# Side-chain swaps in a nanobody directed at an OmpR/PhoB-type domain

The target was an OmpR/PhoB-type domain-containing protein from Bacillota, possibly represented here by a single domain.

Target sequence: MRNVFPEYKSDVILGNGELQLDPMSYNVFYKKREINLSPREFEVLYLLAQRPNWVIPKKNIYCSVWGSNYYDDQIPYKTVEHVVWKIRKKMGYDIIETLINVGYRLKKM

Starting nanobody (VHH) sequence: QVQLVESGGALVQPGGSLRLSCAASGFTSDIYVMRWYRQAPGKEREWVAGMSIRLNVISYEDSVKGRFTISRDDARNTVYLQMNSLKPEDTAVYYCNVRSGGDYWGQGTQVTVSS

This is the structural model for those sequences.
């Protein structure tokens, strides 16, 4: 799917600068320190950060980040769970909220 | 074995156009960002345009918006910079940069805009 180019902000800056995501460098700054995320970890975090506090189902996260057209029963949800776990290990458990049986959201800052 | 080869730099008159190419080869990790920078004599290298391949994000430095277009040929692992309405202040060496587990730079290609 091609990205269309209207009124699109590439950088994400949240919480008065507390969280900064730069998709041109894959750099993350959180609470005034640089966080070293893998490319997949960055991409999941970036997706959630597009609409803070909105819940995104695990299937939608997987298909968006990995680009898959899998049917529901074939989506490897554990892959998404593992990436979220790694983000939390590096950034703390307050960054992403789990909505049981629904998905994940970036917590409001 | 990683190579970035820029080409397409030339001498052109103001208002003219050029298309720069950056061919990437020898990468073993996925390429997820490709960028163009430029450096005029006596100045610091500055970012011009970038493409986040997996996120489908394209961004431009303000002074080139509407004149420059970045694009990619997936089959050839090549990124392009189409430069239209060239001005003397666009004169610089243009560098390709690739993010793929690390940062990689080409040797640069000279663009000169002069009467």
């Amino acid at each position: 799917m091609r990205n269309v180019f209207p009124e699109y902000k590439s950088d994400v800056i949240l919480g008065n600068g507390e969280l900064q995501l730069d998709p041109m460098s894959y750099n993350v700054f959180y609470k005034k320190r640089e966080i070293n995320l893998s490319p997949r970890e960055f991409e999941v975090l970036y997706l959630l950060a597009q609409r803070p506090n909105w819940v995104i189902p695990k299937k939608n996260i997987y298909c968006s980040v990995w680009g898959s057209n899998y049917y529901d029963d074939q989506i490897p949800y554990k892959t998404v769970e593992h990436v979220v776990w790694k983000i939390r290990k590096k950034m703390g458990y307050d960054i992403i909220e789990t909505l049981i049986n629904v998905g994940y959201r970036l917590k409001k800052m | 074995q990683v190579q970035l080869v820029e080409s397409g730099g030339a001498l052109v008159q103001p208002g003219g156009s050029l298309r720069l190419s950056c061919a990437a080869s020898g990468f073993t990790s996925d390429i997820y960002v490709m960028r163009w920078y430029r450096q005029a004599p006596g100045k610091e290298r500055e970012w011009v345009a970038g493409m986040s391949i997996r996120l489908n994000v394209i961004s431009y430095e303000d002074s080139v918006k509407g004149r420059f277009t970045i694009s990619r040929d997936d089959a050839r692992n090549t990124v392009y910079l189409q430069m239209n309405s060239l001005k003397p202040e666009d004169t610089a060496v243009y560098y390709c940069n690739v993010r793929s587990g690390g940062d990689y730079w080409g040797q640069g290609t000279q663009v000169t805009v002069s009467s």

The site on the target comprised loop residues Phe5, Ser10, Pro23, Met24 and Ser25, strand residue Tyr26, and helical residues Pro39, Arg40, Phe42, Glu43, Tyr46, Val65 and Trp66. Numbering is sequential along each chain and follows no antibody scheme.

All structures and binding effects described here were computed, not measured. Each candidate was built from, and compared with, the best design at that point, called the parent.

## 1. Valine 57 to tryptophan

When valine 57 was swapped to tryptophan in CDR2 of the starting design, predicted binding declined sharply. Val57 had rested against target Tyr8 and Met24, whereas the candidate could not be placed reliably on the target. The indole ring may have been too large for a space that suited a short, branched side chain.

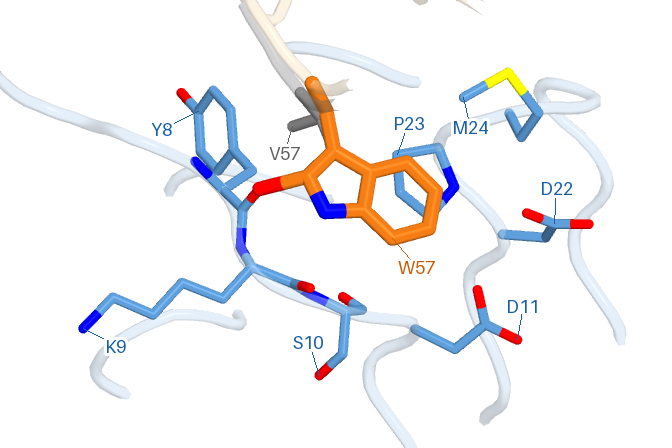
Valine 57 to tryptophan near target Tyr8, Ser10, Pro23 and Met24, with the old side chain gray, the new one orange and target residues blue. Dashes in these pictures mark polar contacts in a single prediction; the text counts only contacts that most of the models share.

## 2. Serine 52 to phenylalanine

The predicted effect of serine 52 to phenylalanine, in CDR2, was a large loss. Ser52 had formed a hydrogen bond with the backbone of target Pro23, and the candidate had no dependable binding arrangement. A position so close to the target's main chain probably left little room for a phenyl ring.

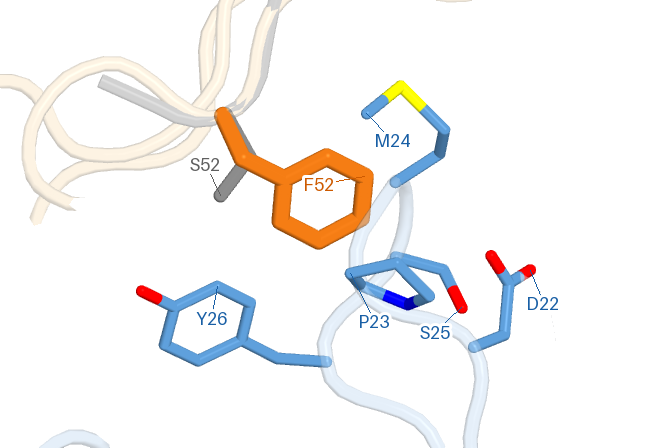
Serine 52 to phenylalanine, overlaid on the parent's pose, with target Asp22 through Tyr26.

## 3. Arginine 35 to isoleucine and arginine 54 to tryptophan

The complex bearing arginine 35 to isoleucine (CDR1) and arginine 54 to tryptophan (CDR2) was predicted to be much looser than the parent's. Arg35 had hydrogen-bonded to the backbone of target Met24. Arg54 had formed a salt bridge with target Glu43, despite lying near the like-charged Arg40. Hydrophobic replacements could reproduce neither interaction, but the candidate's placement was uncertain and the loss could not be assigned to either swap.

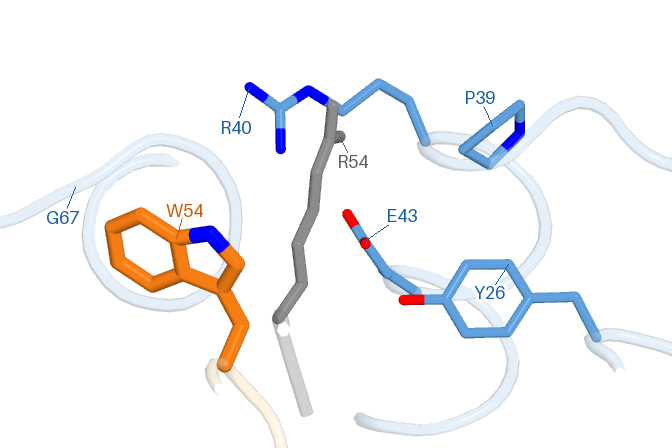
Arginine 54 to tryptophan, with target Tyr26, Pro39, Arg40, Glu43 and Gly67.

## 4. Arginine 54 to serine

When arginine 54 to serine was introduced alone, predicted binding declined, and no reliable model of the complex emerged. Serine removed any repulsion from target Arg40, but it was uncharged and too short to reproduce the contact with target Glu43. The salt bridge was apparently worth more than the cost of the nearby positive charge.

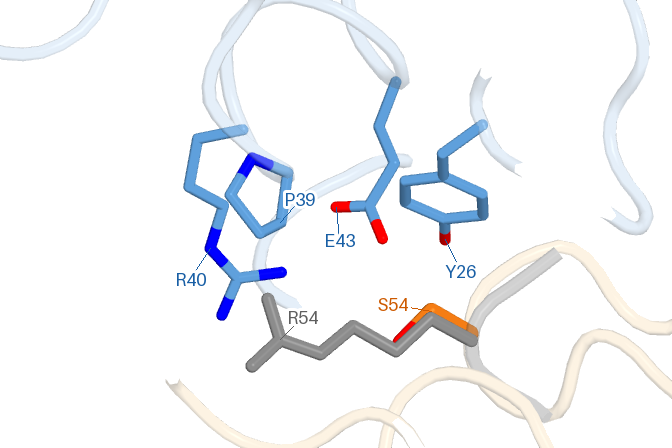
Arginine 54 to serine, with target Tyr26, Pro39, Arg40 and Glu43.

## 5. Tyrosine 32 to phenylalanine and asparagine 56 to threonine

The computed result for tyrosine 32 to phenylalanine (CDR1) with asparagine 56 to threonine (CDR2) was a loss. Tyr32 had lain against target Tyr26 and Pro39, while Asn56 had made no persistent contact. The candidate's position on the target was unresolved, and the old contacts did not explain why this modest pair of swaps fared worse.

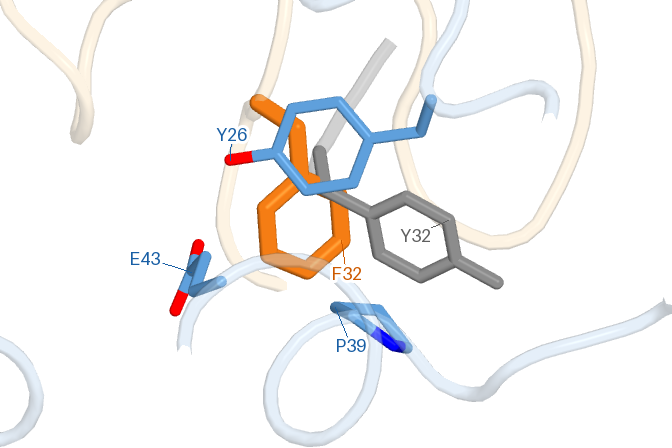
Tyrosine 32 to phenylalanine, with target Tyr26, Pro39 and Glu43.

## 6. Asparagine 56 to arginine and arginine 99 to threonine

The complex bearing asparagine 56 to arginine (CDR2) and arginine 99 to threonine (CDR3) was predicted to be about as tight as the parent's. Position 56 still lacked a lasting contact, and Thr99 gave up the hydrogen bond from Arg99 to the backbone of target Ser25. Elsewhere, binder Asp30 gained a salt bridge with target Arg40, and binder Val57 met target Pro23, possibly compensating. The starting design remained the parent.

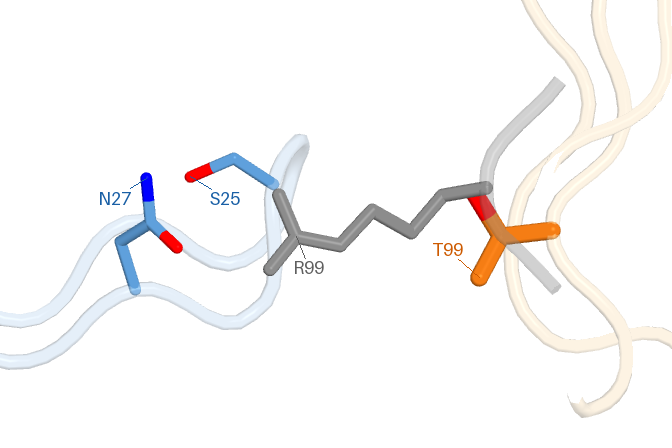
Arginine 99 to threonine, with target Ser25 and Asn27.

## 7. Serine 52 to leucine

When serine 52 to leucine was introduced, predicted binding fell steeply, leaving no trustworthy arrangement of the two chains. Leucine lacked the hydroxyl of Ser52, the residue that had bonded to the backbone of target Pro23, and it added bulk. Although more flexible than phenylalanine, it fared similarly, suggesting that the problem was not peculiar to a ring.

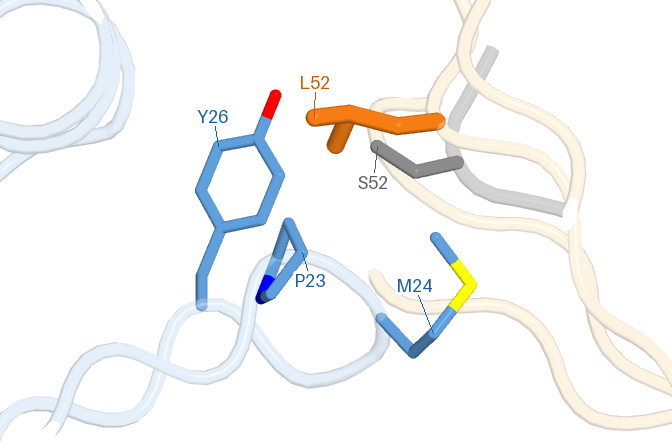
Serine 52 to leucine, with target Pro23, Met24 and Tyr26.

## 8. Aspartate 30 to glutamate

The binding prediction for aspartate 30 to glutamate, in CDR1, was a gain. Asp30 had made no stable contact in the parent, whereas Glu30 formed a salt bridge with target Arg40. The extra methylene plausibly brought the carboxylate within easier reach. The nanobody also shifted, bringing its Arg54 against target Arg40, so the bridge may not have been the whole cause. This candidate became the parent.

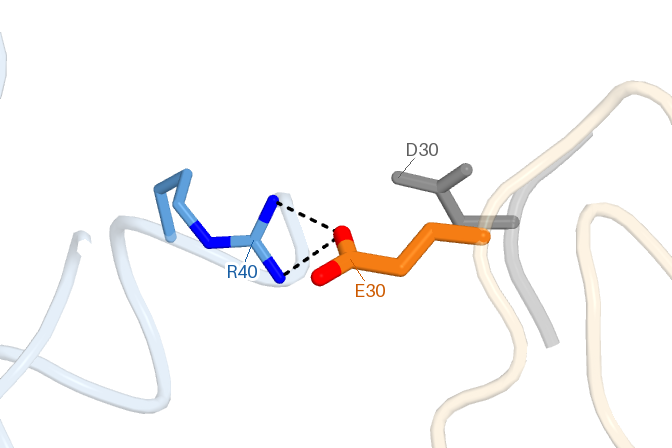
Aspartate 30 to glutamate, with target Arg40.

## 9. Glycine 50 to lysine

The complex bearing glycine 50 to lysine, in CDR2, was predicted to be far looser than the parent's. Gly50 had only grazed target Met24, and the candidate could not be positioned with confidence. A long, charged side chain probably crowded the space that glycine had left open for the hydrophobic methionine.

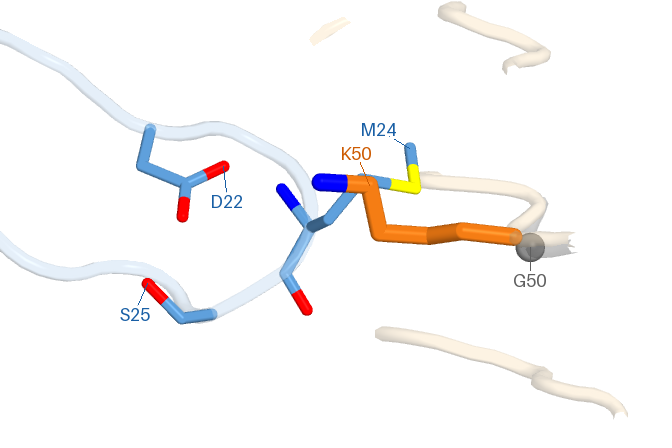
Glycine 50 to lysine, overlaid on the parent's pose, with target Asp22, Met24 and Ser25.

## 10. Serine 59 to glycine

When serine 59 to glycine was introduced in CDR2, predicted binding held steady. Ser59 had leaned on target Met24, which Gly59 only brushed, but the binder's framework residue Trp47 now contacted that methionine. One contact may have stood in for the other. The swap was not carried forward.

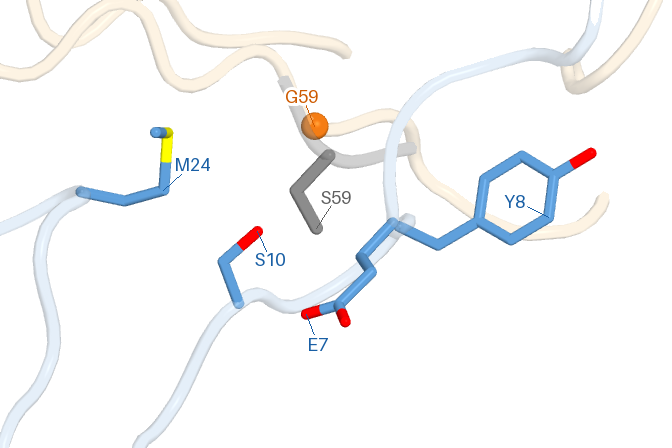
Serine 59 to glycine, with target Glu7, Tyr8, Ser10 and Met24.

## 11. Glutamate 30 to arginine

The predicted effect of glutamate 30 to arginine was a loss. The salt bridge with target Arg40 gave way to two positive charges in close proximity. The nanobody moved, its Arg54 lost contact with target Arg40, and its Val57 gained contact with target Pro23. Together with the glutamate result, this suggested that position 30 favored a charge complementary to target Arg40.

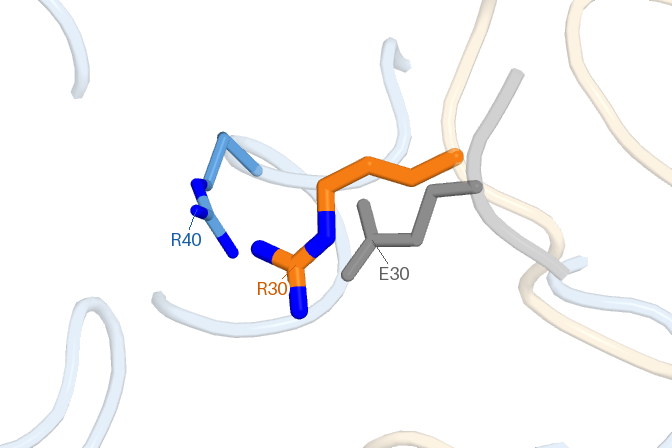
Glutamate 30 to arginine, with target Arg40.

## 12. Valine 33 to leucine

The complex bearing valine 33 to leucine, in CDR1, was predicted to be much tighter than the parent's. Val33 had contacted target Met24 and Tyr26; Leu33 contacted Met24 and Ser25, and binder Trp47 also closed onto Met24. The slightly longer aliphatic chain probably filled the space against this loop more completely. The gain came despite losing both the bridge from binder Glu30 to target Arg40 and a hydrogen bond from binder Arg54 to the backbone of target Val65. This candidate became the parent.

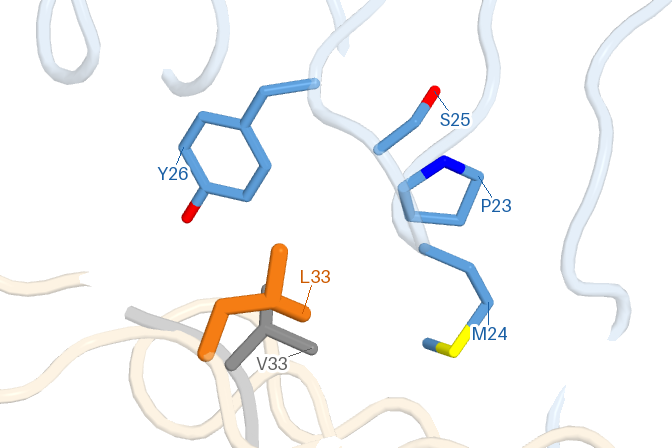
Valine 33 to leucine, with target Pro23 through Tyr26.

## 13. Serine 52 to tyrosine

When serine 52 to tyrosine was introduced, predicted binding dropped markedly, and the candidate found no well-defined position. In this parent, Ser52 made only glancing contact with target Pro23, Met24 and Tyr26, so a lost hydrogen bond was an unlikely explanation. Excess size better accounted for the phenylalanine, leucine and tyrosine results together.

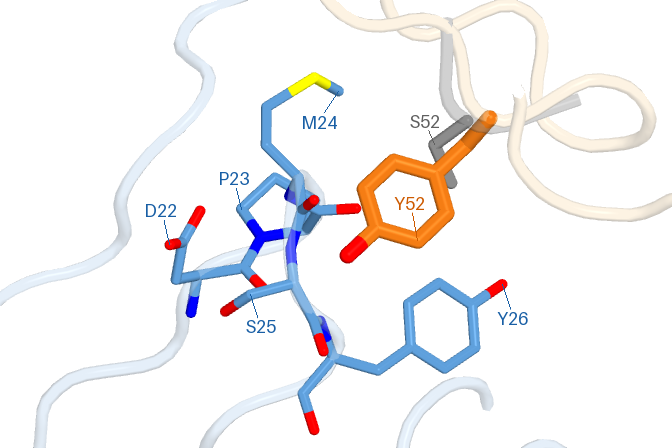
Serine 52 to tyrosine, overlaid on the parent's pose, with target Asp22 through Tyr26.

## 14. Leucine 33 to tryptophan

The computed result for leucine 33 to tryptophan was a large loss. Leu33 had fitted against target Met24 and Ser25, while the candidate's binding geometry was uncertain. A space that accepted the step from valine to leucine apparently could not accommodate a rigid double ring.

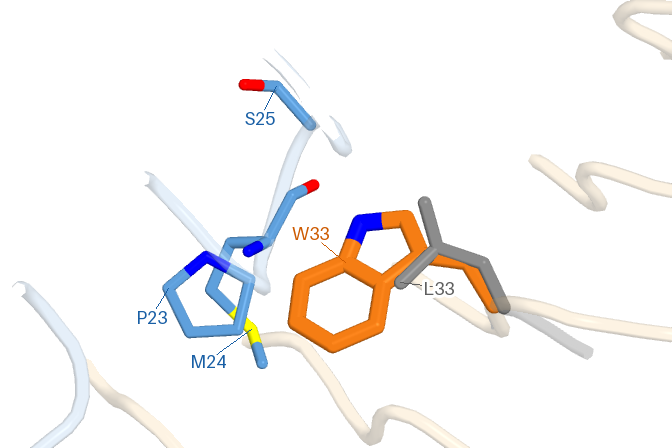
Leucine 33 to tryptophan, overlaid on the parent's pose, with target Pro23, Met24 and Ser25.

## 15. Leucine 33 to histidine and serine 59 to threonine

The complex bearing leucine 33 to histidine and serine 59 to threonine was predicted to be far looser than the parent's. Both original residues had touched target Met24, with Leu33 also reaching Ser25, and no reliable placement was obtained after the swaps. A polar ring may have matched the methionine poorly, or threonine's extra methyl may have crowded it; the effects were not separable.

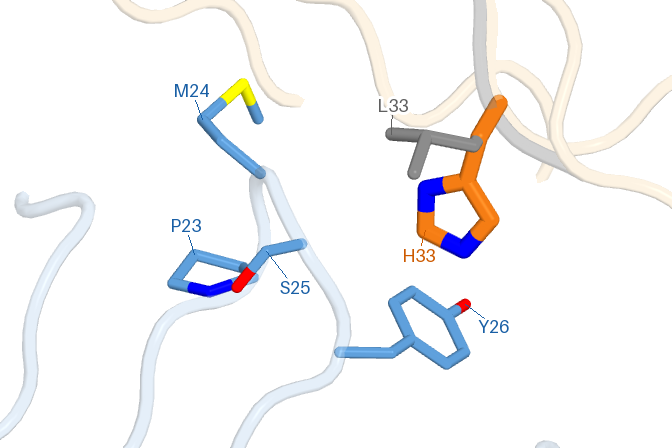
Leucine 33 to histidine, overlaid on the parent's pose, with target Pro23 through Tyr26.

## 16. Tyrosine 32 to leucine and leucine 55 to isoleucine

When tyrosine 32 to leucine (CDR1) and leucine 55 to isoleucine (CDR2) were introduced together, predicted binding improved. Leu32 kept the contacts with target Tyr26 and Pro39, and Ile55 kept those with target Pro23, Tyr26, Phe42, Glu43 and Tyr46. Binder Glu30 regained its bridge to target Arg40, Leu33 reached target Tyr26, and Ser52 again bonded to the backbone of target Pro23. The reshaped hydrophobic side chains may have let both loops seat better, though neither swap could be credited alone. Both were retained.

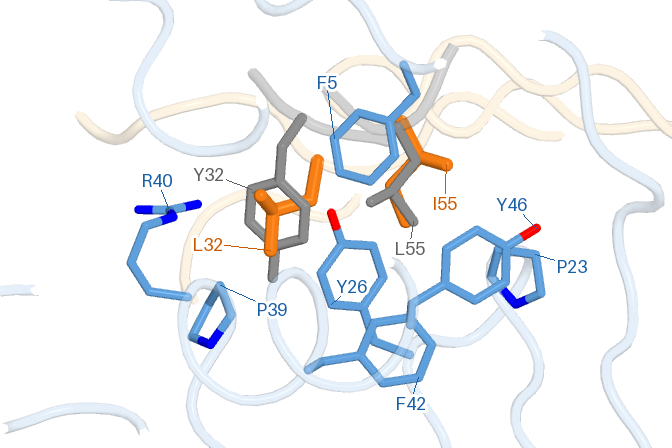
Tyrosine 32 to leucine and leucine 55 to isoleucine, with target Phe5, Pro23, Tyr26, Pro39, Arg40, Phe42 and Tyr46.

## Final design and the preferences of the site

The best design overall was candidate 16, which carried Glu30, Leu32, Leu33 and Ile55. Its interface was modelled with confidence, and it was predicted to bind far better than the starting nanobody.

Final sequence: QVQLVESGGALVQPGGSLRLSCAASGFTSEILLMRWYRQAPGKEREWVAGMSIRINVISYEDSVKGRFTISRDDARNTVYLQMNSLKPEDTAVYYCNVRSGGDYWGQGTQVTVSS

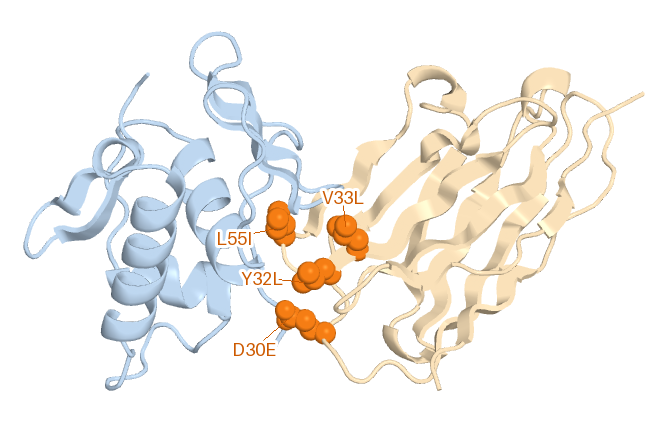
The final complex, with the target pale blue, the binder pale orange and side chains that differ from the start as orange spheres.

The predictions favored medium-sized aliphatic side chains over the target's hydrophobic surface. Leucine at binder position 33, against target Met24, Ser25 and Tyr26, gave the largest gain. Leu32 against target Tyr26 and Pro39, and Ile55 between the target's loop and helix, were favored as a pair. Binder Trp47, Val57 and Ser59 completed the surroundings of target Met24.

At the charged helix, the predictions favored glutamate at binder position 30 for target Arg40 and arginine at 54 for target Glu43. Binder Arg35, Ser52 and Arg99 bonded to the backbone of target Met24, Pro23 and Ser25, respectively, although Arg35 was never changed alone and Arg99 was replaceable in one paired swap.

The predictions favored keeping binder positions 50 and 52 small, and avoiding tryptophan at 33 or 57, a positive charge at 30, and loss of the arginine at 54.